# Fitting a helical minibinder to SarZ

How can one small protein satisfy a surface where lysines, arginine and histidines lie beside aromatic and aliphatic side chains, with an acidic loop at one end? Charges want partners, nonpolar patches want cover, and each contact has to be made from the right distance. That was the problem posed by this site on SarZ, a bacterial helix-turn-helix transcriptional regulator.

The target sequence: MIHFPSKFEDAHQSIGYLFIKVYHLWHRDMKQALKKLDLTHPQFVILTSLGYLSQYNQEVTQVMIAKHSDVDVMTVSTILKNLQKGNLISRTASLTDTRSKVVSLTLQGKRLLDEAVPIVESIDESFFSTLKEQQEDLRLLLLRIALKEGNA

The starting binder, 82 residues long: MRRRREEADEEVERDLREFQREYNDLMRRARENGALAEIEAFLNGAPIDPDDDNSMLIIEFAEFLVVVGAYMAYVLMWRAKR

Computed backbone of the complex, before any changes:
């Protein structure tokens, strides 16, 4: 009799498998919806971070976006350059810190974000709706795990 | 039983077909934009150049590969138990 060393009888008993499967399904729905707006998911993440930070800050920098989005600053710079080419954001060099760029949404960028955010939130609501009242339980469990990484 | 196992195998096969379609689209776009060498360099540890016109495609490709790699690691582990 041969025993495989895993304690699980099938993949559906593995939280790790379930987590990546759920992420794949959620991410697929997200990408499909954003494609209708000619947005990639990384572009949406950076635009959302900029929109959020702009509510609380007079100036928003690339470093602030990187910290808020948890995306490496070089990747953020790359995405911002692409968004600028599409006239969704503008960047200006700070006169007091030439290595710092101030980032702003354009009117077109704000209109696109205003359209995209409700769509994404609707996808989240629909995707997790099968959990009914247990959605809040899941949210709290996920938050507990996420705070372990964020509060070093 | 056997019926539940067949449903799980069909689930994986459906997911793999979806991944194949996305891979084919990414490869087509990479060829159309002359980005194949840049994608290969990135996969071998080169940083993304912010000024590169292909930089967004490289990011999309990397995002895809992370998802597929994690998915396949678990699927292979699960099938090895069988």
């Amino acid at each position: 009799m041969i025993h495989f060393p895993s304690k699980f009888e099938d993949a559906h008993q593995s939280i790790g498998y379930l987590f990546i499967k759920v992420y794949h399904l959620w991410h697929r729905d997200m990408k499909q919806a954003l494609k209708k707006l000619d947005l990639t998911h990384p572009q949406f993440v950076i635009l959302t971070s900029l929109g959020y930070l702009s509510q609380y800050n007079q100036e928003v920098t690339q470093v602030m976006i990187a910290k808020h989005s948890d995306v490496d600053v070089m990747t953020v710079s790359t995405i911002l350059k692409n968004l600028q080419k599409g006239n969704l954001i503008s960047r200006t060099a700070s006169l007091t810190d030439t290595r710092s760029k101030v980032v702003s949404l354009t009117l077109q960028g704000k209109r696109l974000l205003d359209e995209a955010v409700p769509i994404v939130e609707s996808i989240d609501e629909s995707f997790f709706s099968t959990l009914k009242e247990q959605q809040e339980d899941l949210r709290l469990l996920l938050l507990r795990i996420a705070l372990k990484e964020g509060n070093a | 039983m056997r019926r539940r196992r067949e449903e799980a195998d069909e689930e994986v096969e459906r997911d793999l077909r979806e991944f194949q379609r996305e891979y084919n689209d990414l490869m087509r776009r990479a060829r159309e934009n002359g980005a194949l060498a840049e994608i290969e360099a990135f996969l071998n540890g080169a940083p993304i150049d912010p000024d590169d016109d292909n930089s967004m495609l490289i990011i999309e490709f990397a995002e895809f590969l992370v998802v597929v790699g994690a998915y396949m690691a678990y699927v292979l582990m699960w099938r090895a138990k069988r």

Every structure and outcome here was computed, and none was measured. The binder met the target through its first helix, its third helix and the loop leading into the third. Each round tested substitutions on the baseline, the best design up to that point.

## 1. Position 63

With glutamate 63 to glutamine installed, the design was predicted to be an equivalent binder. In the third helix, Glu63 had hydrogen-bonded to the target's His27 and rested against His27 and Pro42, whereas glutamine only grazed Pro42. That hydrogen bond was apparently dispensable. We kept the starting design.

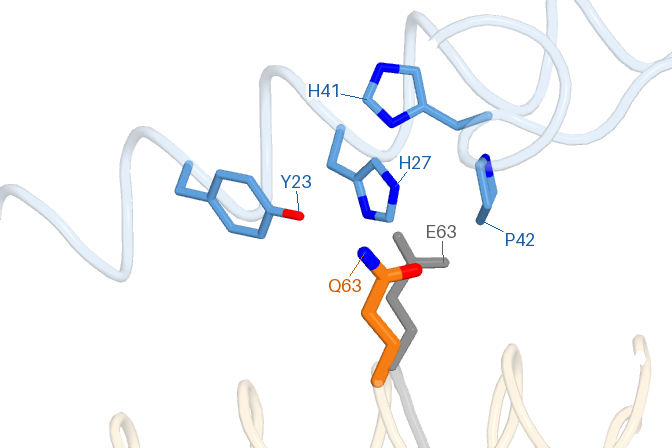
Glutamate 63 to glutamine near the target's His27 and Pro42, with the old side chain gray, the new one orange and target residues blue. Here and below, any dashes link polar atoms that lie close in one sampled model; the text follows the consensus of the predictions, so the two can differ.

## 2. Positions 50, 56, 59 and 78

After proline 50 to aspartate, methionine 56 to histidine, isoleucine 59 to aspartate and tryptophan 78 to leucine, predicted affinity stood below the baseline's. No reliable pose emerged, so we could read only the old contacts. Pro50 had lain against the target's Met74, Met56 against Gln43, Ile79 and Asn82, Ile59 against Pro42, Thr78 and Ile79, and Trp78 against Asp10 and Ala11. Putting polar groups into nonpolar packing was plausibly costly, but no single substitution could be blamed. All were dropped.

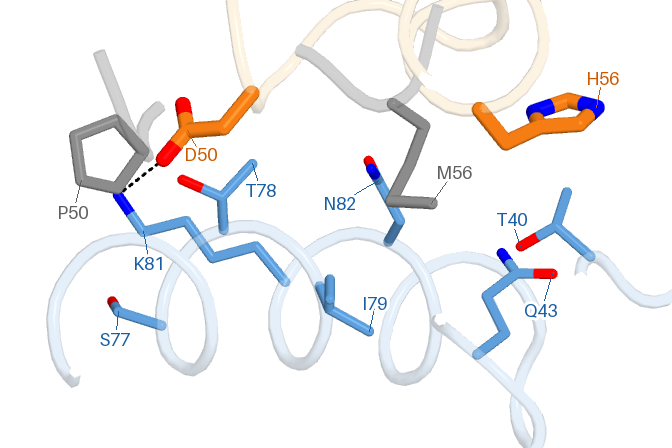
Methionine 56 to histidine and proline 50 to aspartate, with target residues including Gln43, Ser77, Ile79 and Asn82.

## 3. Position 48

Against the baseline, isoleucine 48 to leucine was predicted to give a better binder. From the loop, isoleucine had only brushed the target's Thr78. Leucine settled against Thr75, and the binder's Pro50 gained contact with the target's Ser77. Moving the branch one carbon outward probably suited this surface better. Leu48 was carried forward.

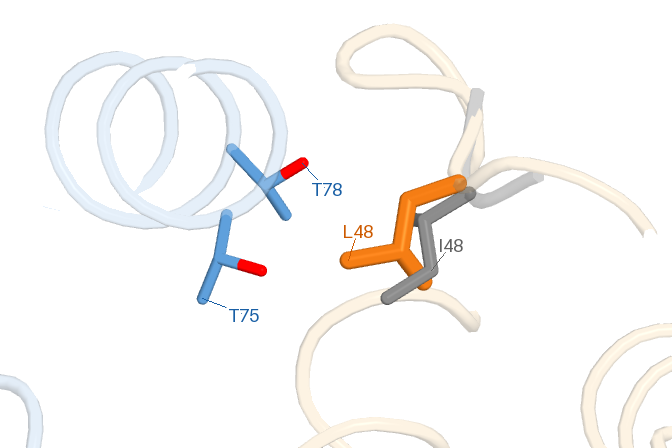
Isoleucine 48 to leucine beside the target's Thr75 and Thr78.

## 4. Positions 19 and 63

For phenylalanine 19 to leucine with glutamate 63 to asparagine, the computed verdict was detrimental, and the pose was uncertain. Phe19, in the first helix, had leaned on the target's His24, while Glu63 had engaged His27 and Pro42. Since glutamine had been tolerated at 63, the lost aromatic ring was a reasonable suspect, though the shorter asparagine could also have been responsible. We kept neither.

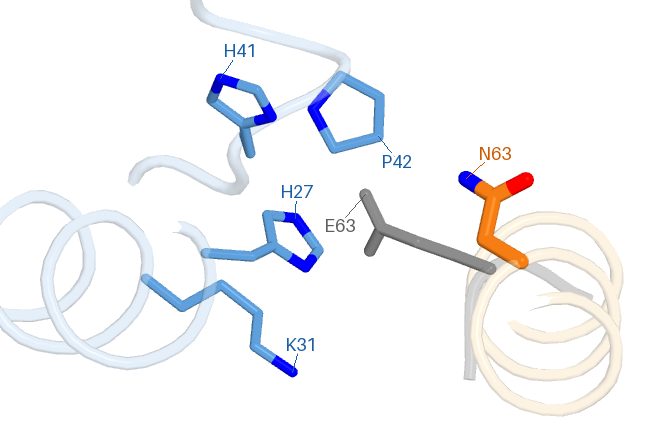
Glutamate 63 to asparagine near the target's His27, Lys31 and Pro42.

## 5. Positions 8 and 55

Upon alanine 8 to valine and serine 55 to glycine, the complex was predicted to form more readily. Ala8, in the first helix, had lacked a steady partner, and the larger valine reached the target's His12. Position 55, in the third helix, only skimmed the target's Thr78 with either residue. Valine offered the more visible explanation, but the two were not separated. Both joined the baseline.

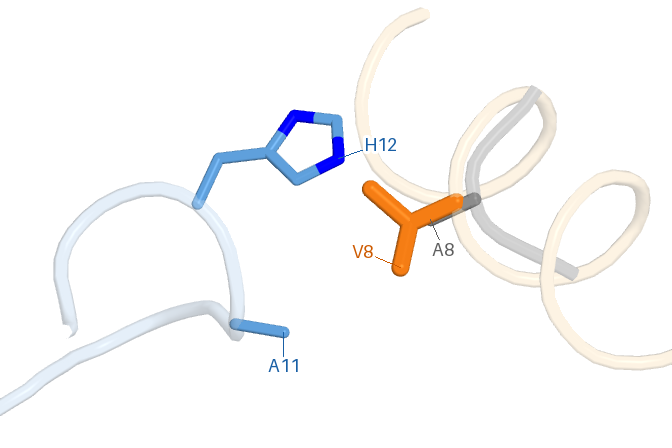
Alanine 8 to valine beside the target's Ala11 and His12.

## 6. Positions 56 and 67

With methionine 56 to alanine and valine 67 to phenylalanine, the model gave a far inferior binder that could not be placed reliably. Met56 had spanned the target's Thr40, Gln43, Ile79 and Asn82, and Val67, farther along the third helix, had met Tyr23. Alanine might have left a hollow, and phenylalanine might have crowded the interface. The pair was discarded.

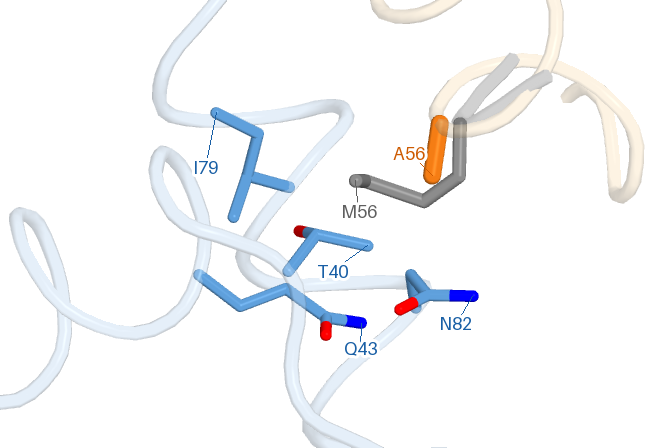
Methionine 56 to alanine among the target's Thr40, Gln43, Ile79 and Asn82.

## 7. Position 78

Predicted affinity after tryptophan 78 to tyrosine stood level with the baseline's. Near the end of the third helix, tyrosine preserved tryptophan's contacts with the target's Asp10 and Ala11, extended them to Phe8 and Ser14, and hydrogen-bonded to Ser14. The binder's Arg4 also gained a salt bridge to the target's Asp10. A richer set of contacts thus brought no clear benefit, and Trp78 stayed.

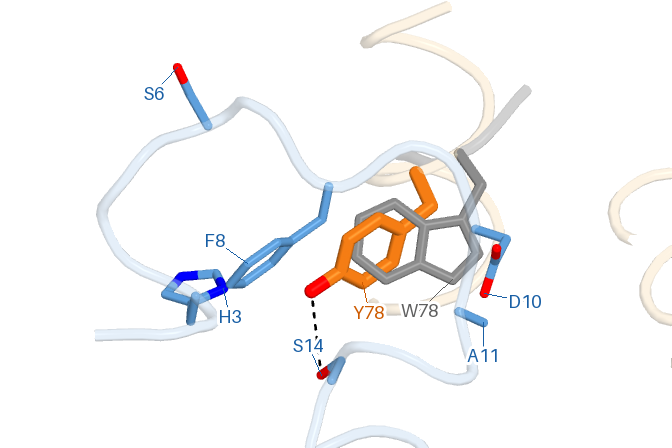
Tryptophan 78 to tyrosine near the target's Phe8, Asp10, Ala11 and Ser14.

## 8. Positions 12, 66, 67 and 78

Together, valine 12 to isoleucine, valine 66 to arginine, valine 67 to leucine and tryptophan 78 to tyrosine were predicted to improve on the baseline. Position 12 still only grazed the target's Tyr17, position 66 still had no steady partner, and Tyr78 repeated its earlier contacts. Leu67, however, reached the target's His24 as well as Tyr23. Nearby, the binder's Tyr71 gained a hydrogen bond to the target's Tyr17, and Tyr74 gained packing against Ile20.

Because Tyr78 alone had been neutral, a closer fit around Leu67 was an attractive but unproven explanation. All four were carried forward.

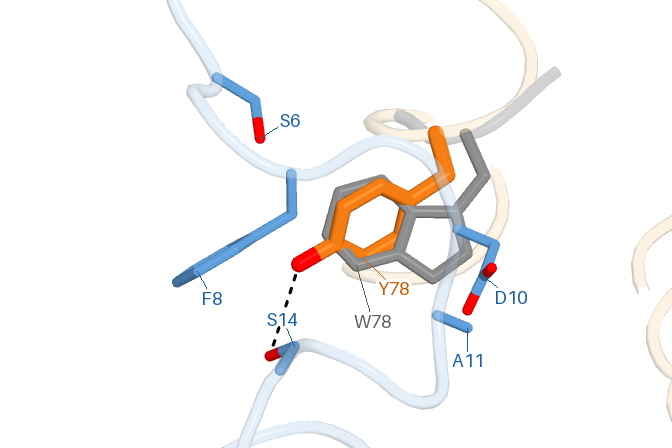
Tryptophan 78 to tyrosine with the target's Ser6, Phe8, Asp10, Ala11 and Ser14.

## 9. Positions 11 and 56

Glutamate 11 to leucine with methionine 56 to leucine was computed to be detrimental. In the first helix, Glu11 had hydrogen-bonded to the target's His12 and Tyr17 and formed a salt bridge with Lys21. Leucine could do none of this, and hardly touched His12 and Lys21. Leu56 retained the target's Gln43 and Asn82 but lost Ile79, perhaps for want of methionine's flexible reach. Either loss could have mattered, and both substitutions were dropped.

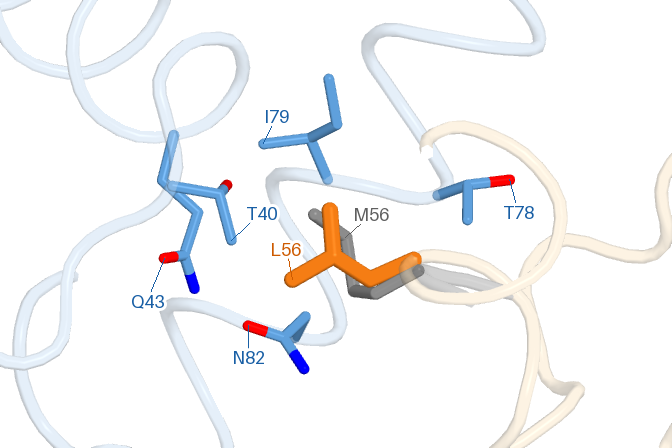
Methionine 56 to leucine near the target's Gln43, Ile79 and Asn82.

## 10. Positions 4 and 67

Upon arginine 4 to histidine and leucine 67 to isoleucine, the modelled complex formed about as readily as before. Early in the first helix, Arg4 had only brushed the target's Asp10, whereas histidine lay against His12. Ile67 kept the target's Tyr23 and exchanged His24 for His27. Either isomer seemed able to fill this space, unless opposing effects had cancelled. The baseline stood.

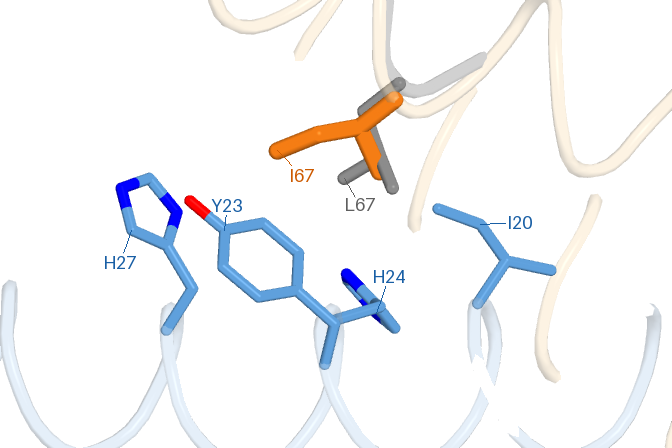
Leucine 67 to isoleucine beside the target's Tyr23, His24 and His27.

## 11. Positions 18 and 53

With glutamate 18 to tyrosine and aspartate 53 to glutamate installed, the binder was expected to be equivalent. Glu18, in the first helix, had hydrogen-bonded to the target's His24 and formed a salt bridge with Arg28. Tyrosine gave up those bonds but packed against both residues, which may have compensated. In the loop, Glu53 lost the salt bridge that aspartate had made with the target's Lys85. Neither was adopted.

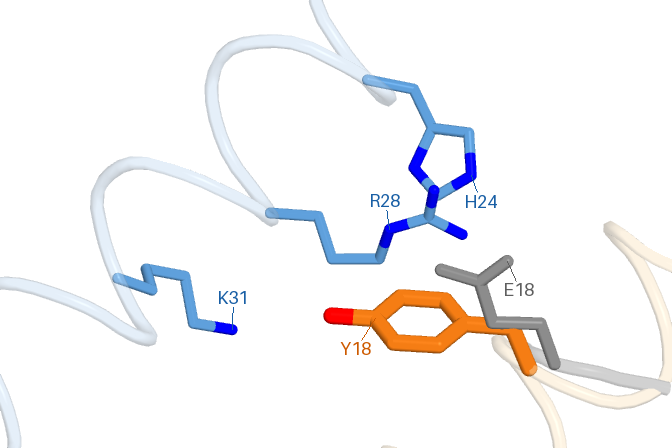
Glutamate 18 to tyrosine near the target's His24, Arg28 and Lys31.

## 12. Positions 1, 42 and 76

After methionine 1 to serine, phenylalanine 42 to histidine and leucine 76 to glutamate, predicted affinity stood above the baseline's. These positions, at the chain's start and in the second and third helices, had no steady target contact before or after. Each became more polar, but the contacts did not explain the gain. All three were carried forward.

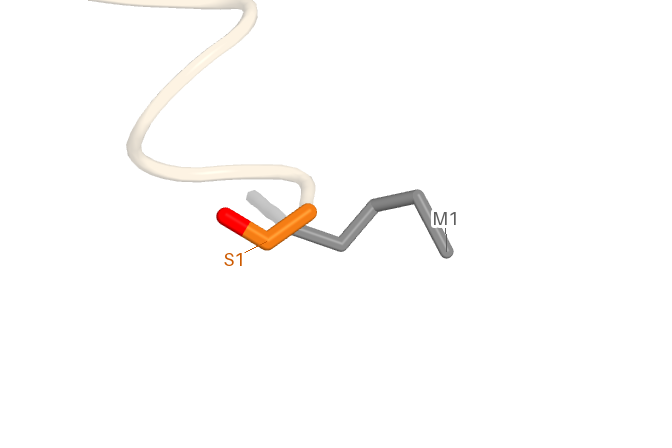
Methionine 1 to serine, with no target residue near enough to be drawn.

## 13. Position 18

Against the baseline, glutamate 18 to asparagine was predicted to leave a poorer binder. Shorter and uncharged, asparagine lost the hydrogen bond to the target's His24 and the salt bridge to Arg28, which it now only grazed. Was the problem length or charge? This substitution changed both, so it could not tell us. Glu18 stayed.

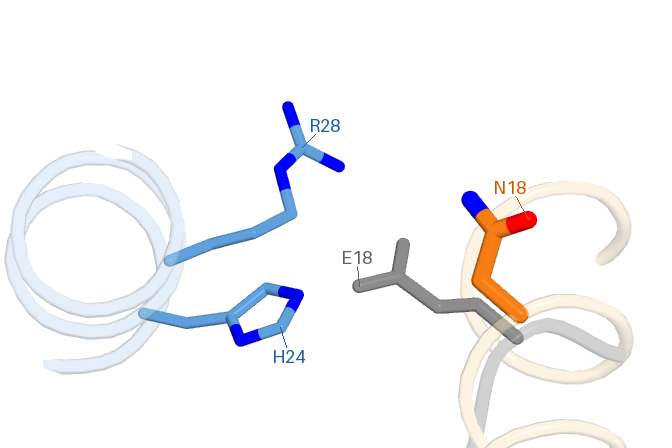
Glutamate 18 to asparagine beside the target's His24 and Arg28.

## 14. Position 18

For glutamate 18 to glutamine, the computed verdict was detrimental. Glutamine matched glutamate's length and both packed against and hydrogen-bonded to the target's Arg28, yet it lost the salt bridge and the bond to His24. Length alone was therefore not enough. Charge probably helped, but the tolerated tyrosine variant suggested a broader reading: this position did best when it engaged both His24 and Arg28. We retained Glu18.

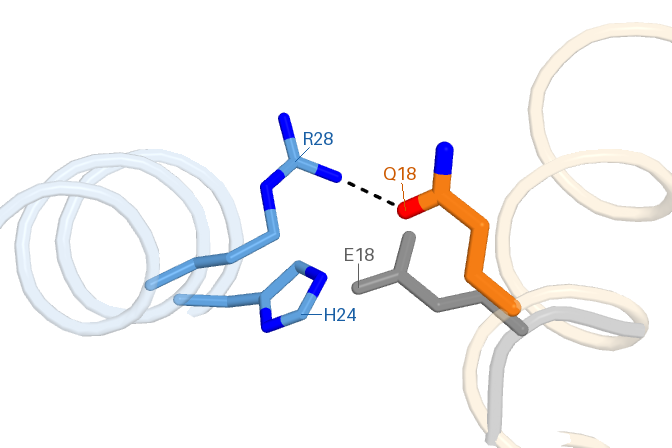
Glutamate 18 to glutamine beside the target's His24 and Arg28.

## 15. Positions 8, 42 and 67

Upon valine 8 to leucine, histidine 42 to phenylalanine and leucine 67 to valine, the complex was predicted to form less readily. Leu8 added the target's Ala11 to the existing His12 contact, and position 42 remained without a steady partner. Val67 kept the target's Tyr23 but lost His24, and the binder's Tyr71 lost its hydrogen bond to Tyr17. This mirrored round 8 and supported a side chain larger than valine at 67, without isolating it. None was kept.

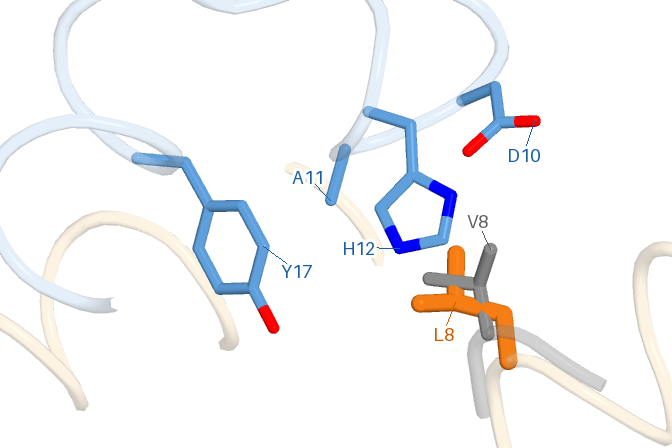
Valine 8 to leucine near the target's Ala11, His12 and Tyr17.

## 16. Positions 18, 48 and 67

With glutamate 18 to aspartate, leucine 48 to valine and leucine 67 to arginine, the prediction was a far inferior binder with no trustworthy pose. Aspartate may have been too short to bridge the target's His24 and Arg28, and valine too short to reach Thr75. Arginine put a bulky positive group where leucine had packed against the target's Tyr23 and His24. The effects could not be untangled, and all three were rejected.

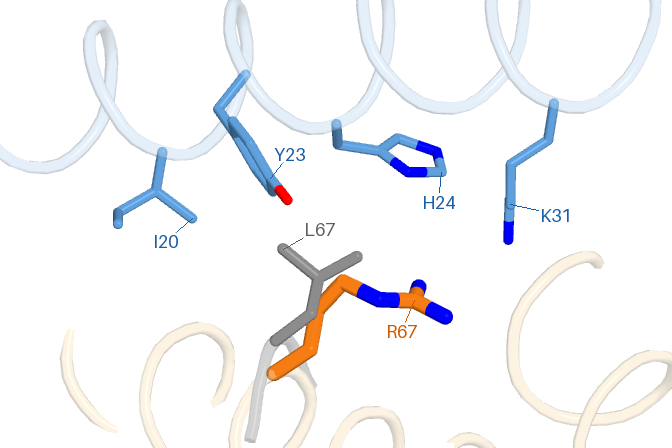
Leucine 67 to arginine, laid onto the earlier design's pose, near the target's Ile20, Tyr23, His24 and Lys31.

## What the target asked of a binder

The best design overall came from round 12 and carried the substitutions of rounds 3, 5, 8 and 12. It was predicted to bind far better than the start, with a confidently modelled interface.

Its sequence: SRRRREEVDEEIERDLREFQREYNDLMRRARENGALAEIEAHLNGAPLDPDDDNGMLIIEFAEFLRLVGAYMAYVEMYRAKR

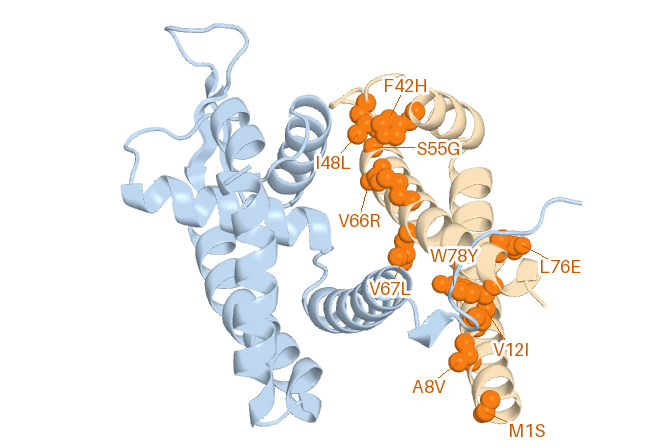
The final complex, with the target pale blue, the binder pale orange and side chains that differ from the start as orange spheres.

Along the binder's first helix, the predictions favored acids facing the target's bases: Glu11 and Asp15 at Lys21, Glu18 at His24 and Arg28, and Glu22 at Lys31. Beside them, Val8 and Phe19 covered the target's His12 and His24. In the loop, Leu48 was preferred to isoleucine and reached the target's Thr75.

On the third helix, the favored design kept nonpolar Met56 and Ile59 around the target's Ile79, with a medium-sized aliphatic residue at 67 against Tyr23. Its Tyr71 and Tyr74 covered the target's Tyr17 and Ile20, although neither was varied, and either tyrosine or tryptophan served at 78.

The clearest thing to avoid was an amide at position 18. More tentatively, because they came in combinations, the predictions disfavored losing the acid at 11 or the ring at 19, replacing Met56, shortening Leu48, and putting charge at 59 or a bulky or charged group at 67.